Side-chain swaps in a minibinder against diphthine synthase

The target was diphthine synthase from Candidatus Marsarchaeota: MPWLAFVGLGLSANDISLKALETLKESDLIFLDSYTSLVPRFNFLKFSRLIKKEVKPLKREDLEGKGFNKIIELAKKQKVAIVIPGDPFLATTHMTAKLDAEDAGITTFYVPGISIFVVAFSLTGLQIYKAGPPATILEPSPIYNPKSSYSKLIDNLKKGLHTLLLLDIDVEKNRFLSFSRAAELVLAELNRVTQANNLIGIGIRRANSFDQKIYIESLARLKDLHDRRFPQVLVIPGKIDPIEAKALINLGANQKLVESHARTIERIGRKIHLKS

The starting design was a 74-residue minibinder: DDFEEFFESIDDDFIEKIYDRIAEVADENGYDSDVVQQKLFMKSDSEREQAYKLVAKYKNNGDLSDVLKEIIFS

This is the structural model for those sequences.
Amino acid sequence: MPWLAFVGLGLSANDISLKALETLKESDLIFLDSYTSLVPRFNFLKFSRLIKKEVKPLKREDLEGKGFNKIIELAKKQKVAIVIPGDPFLATTHMTAKLDAEDAGITTFYVPGISIFVVAFSLTGLQIYKAGPPATILEPSPIYNPKSSYSKLIDNLKKGLHTLLLLDIDVEKNRFLSFSRAAELVLAELNRVTQANNLIGIGIRRANSFDQKIYIESLARLKDLHDRRFPQVLVIPGKIDPIEAKALINLGANQKLVESHARTIERIGRKIHLKS
Amino acid sequence: DDFEEFFESIDDDFIEKIYDRIAEVADENGYDSDVVQQKLFMKSDSEREQAYKLVAKYKNNGDLSDVLKEIIFS
């Protein structure tokens, strides 16, 4: 029976599940989404040997453009798998591909992978059920500079909710948005509506990997802290309760910064109620 | 000659050593070695084979700077 499987790879080299390995070993053709993110220390040749299958790269045009018709045609006759860093359906890109394949009559499967959305909150000690909608930060260009991600962040902050900011990456185009650049962009937008210099930014590089590093600083300081290893994400806390504050302090957060962040969040929340 | 005979015996262990060496050169030149290895994986079969030949040809890591830039920027 032919299929199209969307298979999560996880965040680091050893994160792949037994279910993912079993699915890939049964698949006839295996493609790896090699442009949407990076998996630290992932050995592509060793992976291919483990599953005894050739693994072929996908480019953006192969998944998001007319090239996807070729994948659909293959999946009508063979067991095809697309391997995706993290979890396949955290963002909408691969869900759109899944729906397009289903519209063409393809049987699809989903194999979960370890997602940055869960891991970012587990690593920081911020409670995931206090997270608002995540958003993606892109490098602005003259053609495309959407403000919707900043609106989501502002709305989350007004509600005291935490925000995971996914940072644009395209390995194919050698484009990697850092948490320092994202902090700069975010701070510029937030300062248009409130004083945000003392809000906490949490930069995480290579979450769940051997060389993971977590930076907990004000946004004003974080924009100047350059880390050259990828992938990276940025978490901006909302309201911090005592358990969360202890977790951040144990990770090295400055207590006065946590207190200043809390005052800023209270001010942002009061603006909504006072709308006078 | 030596490189031609060497390529005739190519196996997965040899290719893995090439990836390791490119990662080492990337680190020495201030690039993210995982990005470089992933970009090498993303090349066409002929481009990868040519990169393998050049890496095998040059004994000095310093001589691989242009190969590294081709992987990253082309």

On the target, the site included a helix bearing L45, K46 and R49, a largely hydrophobic patch around L32, F44, V55 and P57, and loops carrying L38, V171 and R206. All structures and effects described here came from computational prediction rather than measurement. Each mutant was compared with the parent sequence, meaning the best design up to that point.

The first mutant combined D13N, K39R and F41M. Binder D13 had grazed target R49, K39 had hydrogen-bonded to the target backbone at V171 and E172, and F41, in helix 3, had rested against target L32, S34, F44, V55, K56 and P57. Predicted recognition of the target was poorer than in the parent. N13 made no lasting contact and R39 kept the backbone bonds, but M41 no longer reached target V55, K56 or P57. Methionine probably covered this patch less well than a flat ring.

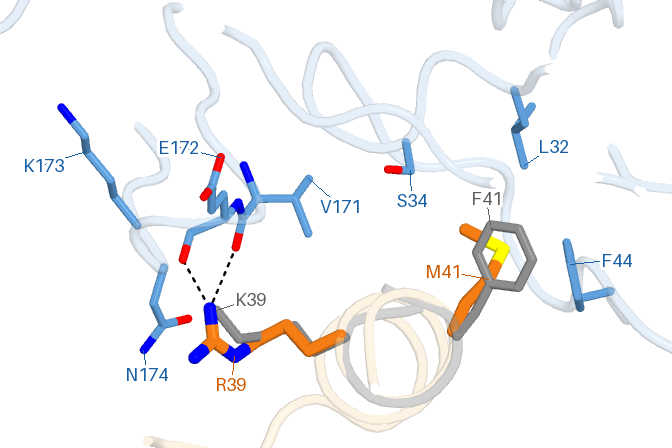
F41M and K39R near target L32, F44, V171 and E172, with old side chains gray, new ones orange and target residues blue. Throughout, dashed lines are the polar contacts of just the one model drawn; some don't hold up in repeat predictions, and the text doesn't count them.

The next swaps were D13G, M42I and I72P. Binder M42 had lain against target S34, V171 and E172, while D13 and I72 had only brushed target R49 and N174, respectively. The computed outcome was no real change in binding. G13 and P72 lost those marginal contacts, and I42 kept methionine's partners, suggesting that either hydrophobic side chain could serve there.

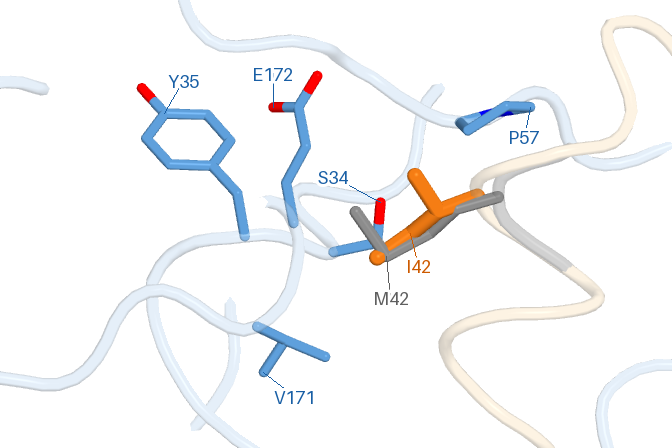
M42I beside target S34, V171 and E172.

D13A, I15V and D27E all fell in helix 2, where D13 had skirted target R49, I15 had leaned on target L45 and D27 had lacked a stable partner. With these swaps, modelled binding came out stronger, and the mutant became the parent sequence. A13 made no lasting contact, V15 met target L45, K46 and R49, and E27 formed a salt bridge with target R229. Glutamate's extra reach may have helped, although no swap was tested alone.

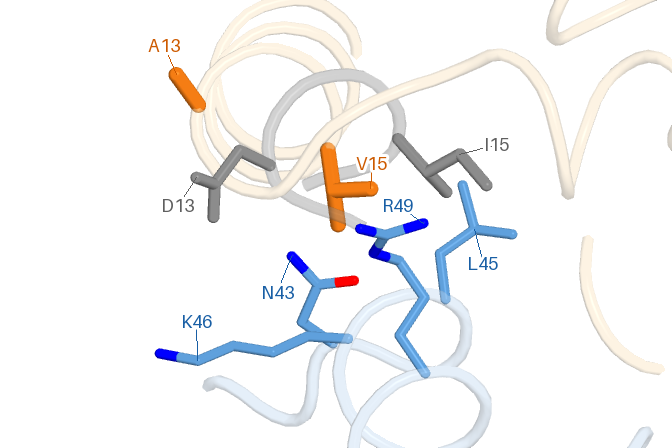
I15V and D13A near target L45, K46 and R49, with the old binder laid onto the new pose.

Another mutant carried F7N, V35E and Q38V. Binder F7 had covered target L45, S48 and R49, and V35 had touched target L38 and F176. Q38 had hydrogen-bonded to the target backbone at S34 and S37 while lying against L38, F44 and V171. Affinity was predicted to fall sharply. N7 lost contact, E35 retained only target F176, and V38 kept the packing without the hydrogen bonds. Losing those bonds and placing a charge beside hydrophobic residues were both plausible costs.

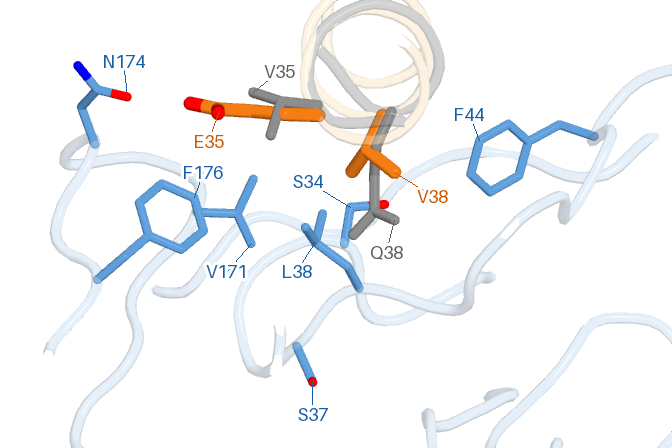
Q38V and V35E among target S34, S37, L38 and F176.

E4H, F7T and F73Q altered the two ends of the binder. E4 had sat near the like charge of target E54, F7 had covered target L45, S48 and R49, and F73 had grazed target N174. The model rated this combination neutral for binding. H4 and Q73 had no stable partners, while T7 touched target L45 and hydrogen-bonded through its backbone to R49. An aromatic ring thus appeared dispensable at position 7.

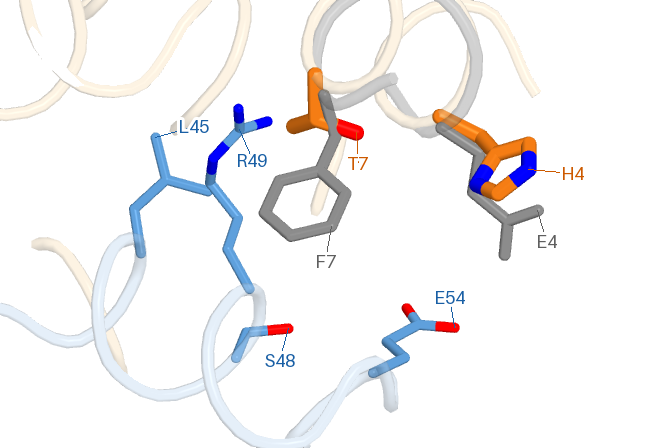
F7T and E4H near target L45, S48, R49 and E54.

F7L was then paired with F14M, replacing the ring on target L45, S48 and R49 and another that had no consistent target contact. Swapping these in gave a stronger predicted binder, which became the parent sequence. L7 made a backbone hydrogen bond to target R49, M14 stayed off the interface, and binder I18 now reached target L45. The binder may have settled differently against the target helix, but the contacts did not show which swap mattered.

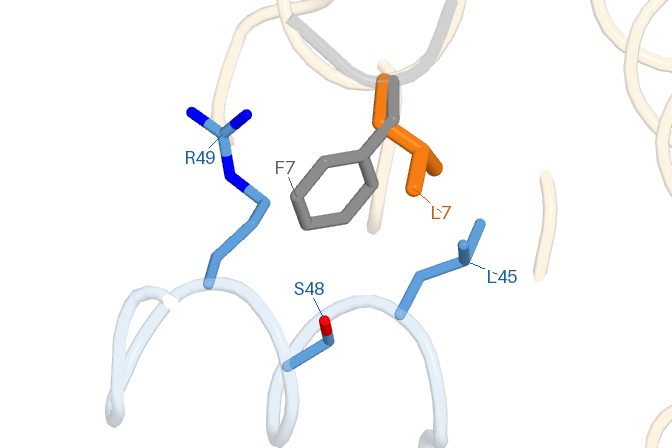
F7L beside target L45, S48 and R49.

L7M, D12V and Q37Y followed. The backbone of binder L7 had bonded to target R49, D12 had formed a salt bridge with that same arginine, and Q37 had just reached target F44. In this mutant, computed recognition was far poorer. M7 kept the backbone bond and added packing on target L45 and R49, and Y37 remained marginal. V12 could not pair with the arginine, making the lost salt bridge the likeliest cause.

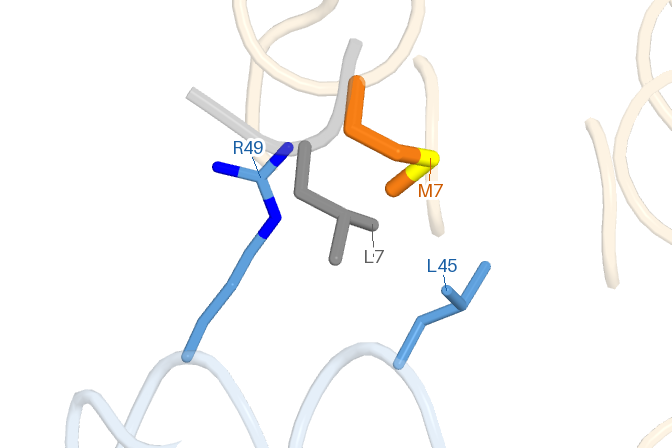
L7M beside target L45 and R49.

The next combination was L7N, E16A and D45S. Binder L7 had made its backbone bond to target R49, E16 had paired with target K46, and D45 had lain near the like charge of target E54. The predicted outcome was a loss of binding. None of the new residues held a contact, and binder I10 and V15 also lost their contacts with target R49. A looser hold on the target helix apparently outweighed any relief of repulsion.

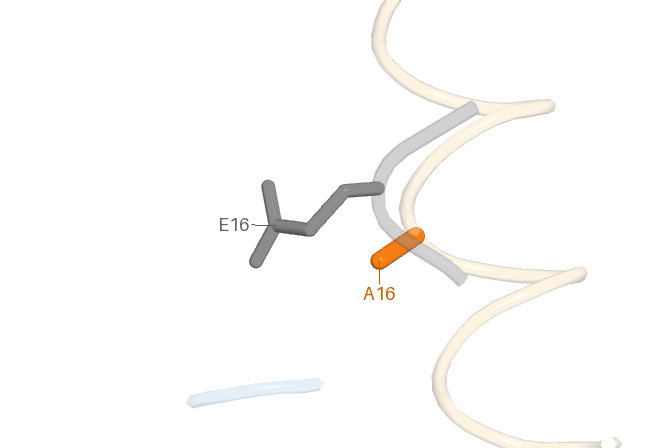
E16A, with the old binder laid onto the new pose and no target residue close enough to draw.

Y19T and F41W changed two aromatic residues. Binder Y19 had rested on target R41 and N43, and F41 had filled the patch around target F44. With this pair, modelled binding came out much weaker. T19 hydrogen-bonded to target N43 but gave up the packing, while W41 touched only target F44, V55 and P57. Threonine was probably too small, and tryptophan may have been too bulky to sit as phenylalanine had.

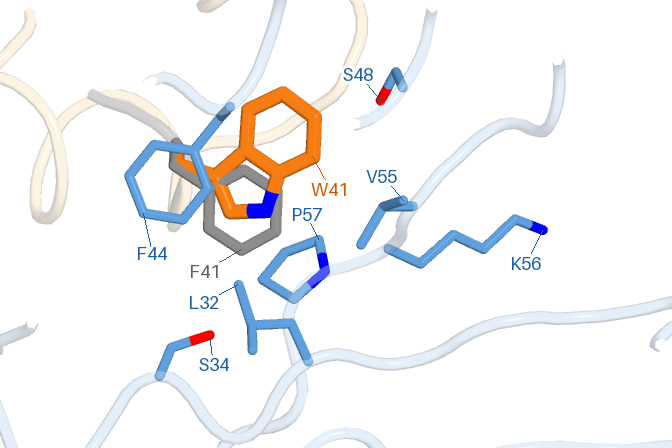
F41W at the patch formed by target L32, F44, V55 and P57.

E16I and S33P replaced the binder glutamate paired with target K46 and a serine that had brushed target R229. Affinity was expected to stay put, and the parent was retained. I16 merely grazed target N43, and P33 had no stable partner. The salt bridge to K46 therefore seemed expendable, so its removal alone might not explain the decline of the E16A mutant.

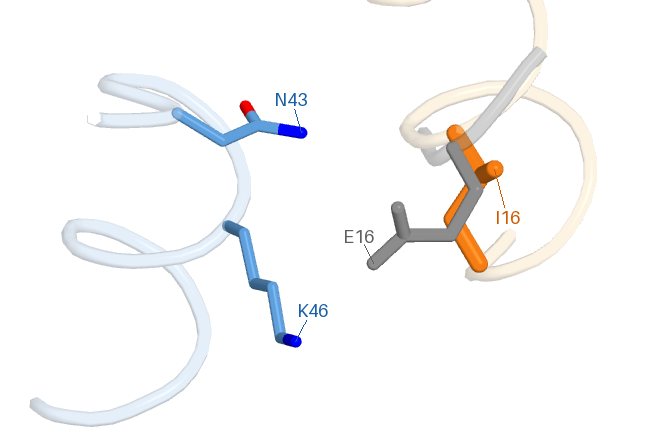
E16I near target N43 and K46.

Y19L, Q38A and R48M came next. Binder Y19 had lain on target R41 and N43, Q38 had bonded to the target backbone at S34 and S37, and R48 had paired with target E54. The prediction marked this mutant as a heavy loser for binding. L19 met target N43 and K46, A38 scarcely reached target L38 and V171, and M48 leaned on target F44. The new packing presumably could not replace the lost polar bonds and the tyrosine ring.

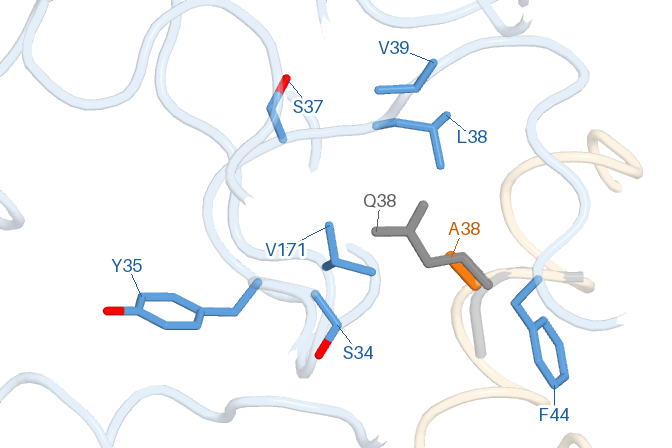
Q38A among target S34, S37, L38 and V171.

Y19V and Y52R removed the binder tyrosine on target R41 and N43 and the helix 4 tyrosine on target L45. These swaps left a far weaker binder in the model. Neither new side chain kept a contact, and binder D12 lost its salt bridge to target R49, although E16 gained one. Valine probably lacked the reach, and arginine was likely a poor partner for leucine.

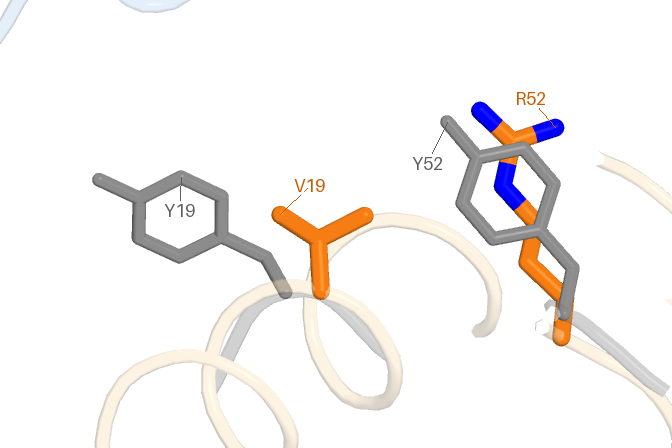
Y19V and Y52R, with the old binder laid onto the new pose and no target residue near enough to show.

A further mutant combined D11A, F41K and D45E. Binder D11 had grazed target R49, F41 had occupied the hydrophobic patch, and D45 had sat near target E54. Predicted recognition was much poorer than in the parent. A11 and E45 behaved like their predecessors, but K41 retained only target L32, F44 and P57. A slender, charged side chain was probably ill suited to this surface.

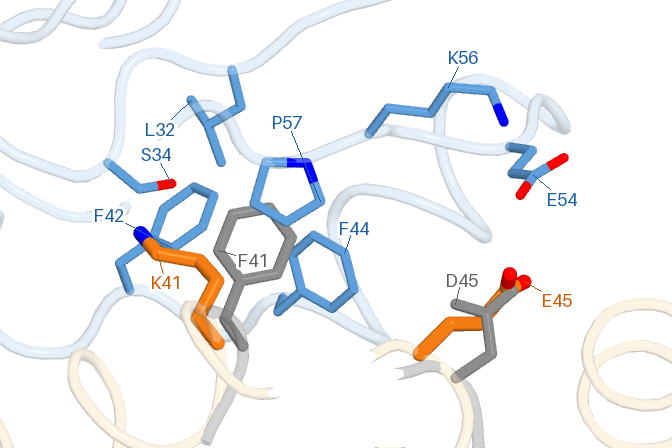
F41K and D45E near target L32, F44, E54 and P57.

D32E, D34E and F41E introduced glutamates. Binder D32 had formed salt bridges with target R206 and R229, D34 had paired with R206 while contacting target P40 and R41, and F41 had covered the patch. The computed outcome was a large loss of binding. E32 gained contacts with target L38, N174, F176 and F230 but lost R229, E34 lost R206, and E41 touched only target F44 and P57. Both the broken salt bridges and a charge in the patch could have contributed.

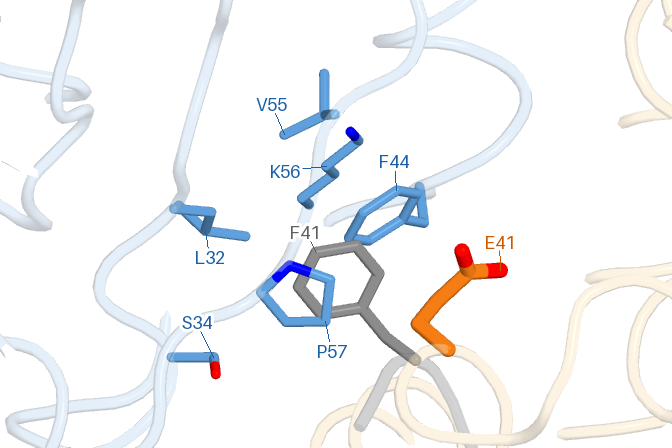
F41E facing target L32, F44, V55 and P57.

E4F, V15I and S44D were also tested. Binder E4 and S44 had no stable partners in the parent, while V15 had touched target L45, K46 and R49. With these swaps, predicted binding came out stronger, and they were kept. F4 brushed target K52, D44 made no lasting contact, and the restored I15 kept valine's partners. Binder F3 and L7 now packed against target L45, and F3 also against E54, so better seating of helix 1 may have been responsible.

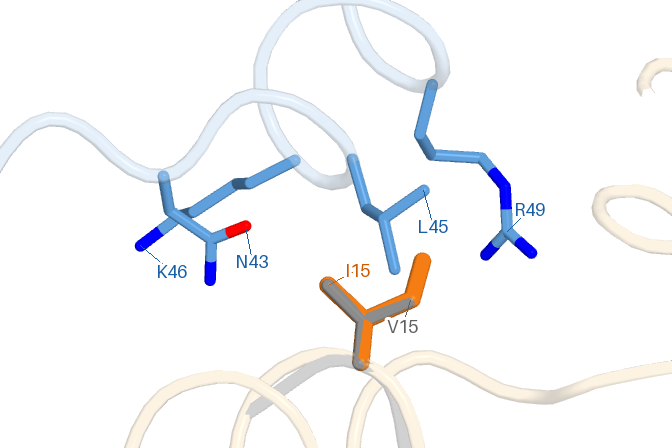
V15I against target L45, K46 and R49.

This last mutant was the best overall, carrying E4F, F7L, D13A, F14M, D27E and S44D, with a confidently modelled interface and far better predicted binding than the start: DDFFEFLESIDDAMIEKIYDRIAEVAEENGYDSDVVQQKLFMKDDSEREQAYKLVAKYKNNGDLSDVLKEIIFS

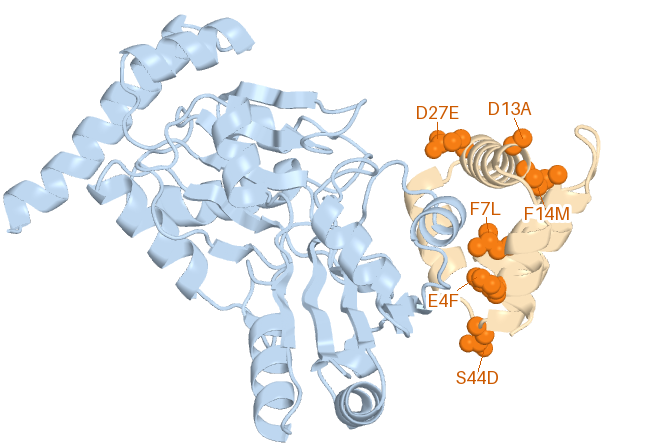
The final complex, with the target pale blue, the binder pale orange and side chains that differ from the start shown as orange spheres.

Because swaps were always tested in groups, the preferences at individual positions remained inferences. The predictions favored a binder with phenylalanine at 41 on the target's F44 patch, glutamine at 38 bonding to the target backbone, and tyrosine at 19 against target R41 and N43; every mutant that replaced one of these fared worse. They also favored hydrophobic side chains around target L45, supplied by binder F3, L7, I15, I18 and Y52, and small hydrophobic V35 against target L38 and F176. Acidic residues suited the target's arginines, with binder D12 at R49, E27 at R229, and D32 and D34 at R206, while binder R48 complemented target E54. Positions 13, 16 and 42 tolerated some variation. The predictions argued against charge or extra bulk at 41, smaller side chains at 19 and 38, asparagine at 7, and removal of the acid at 12.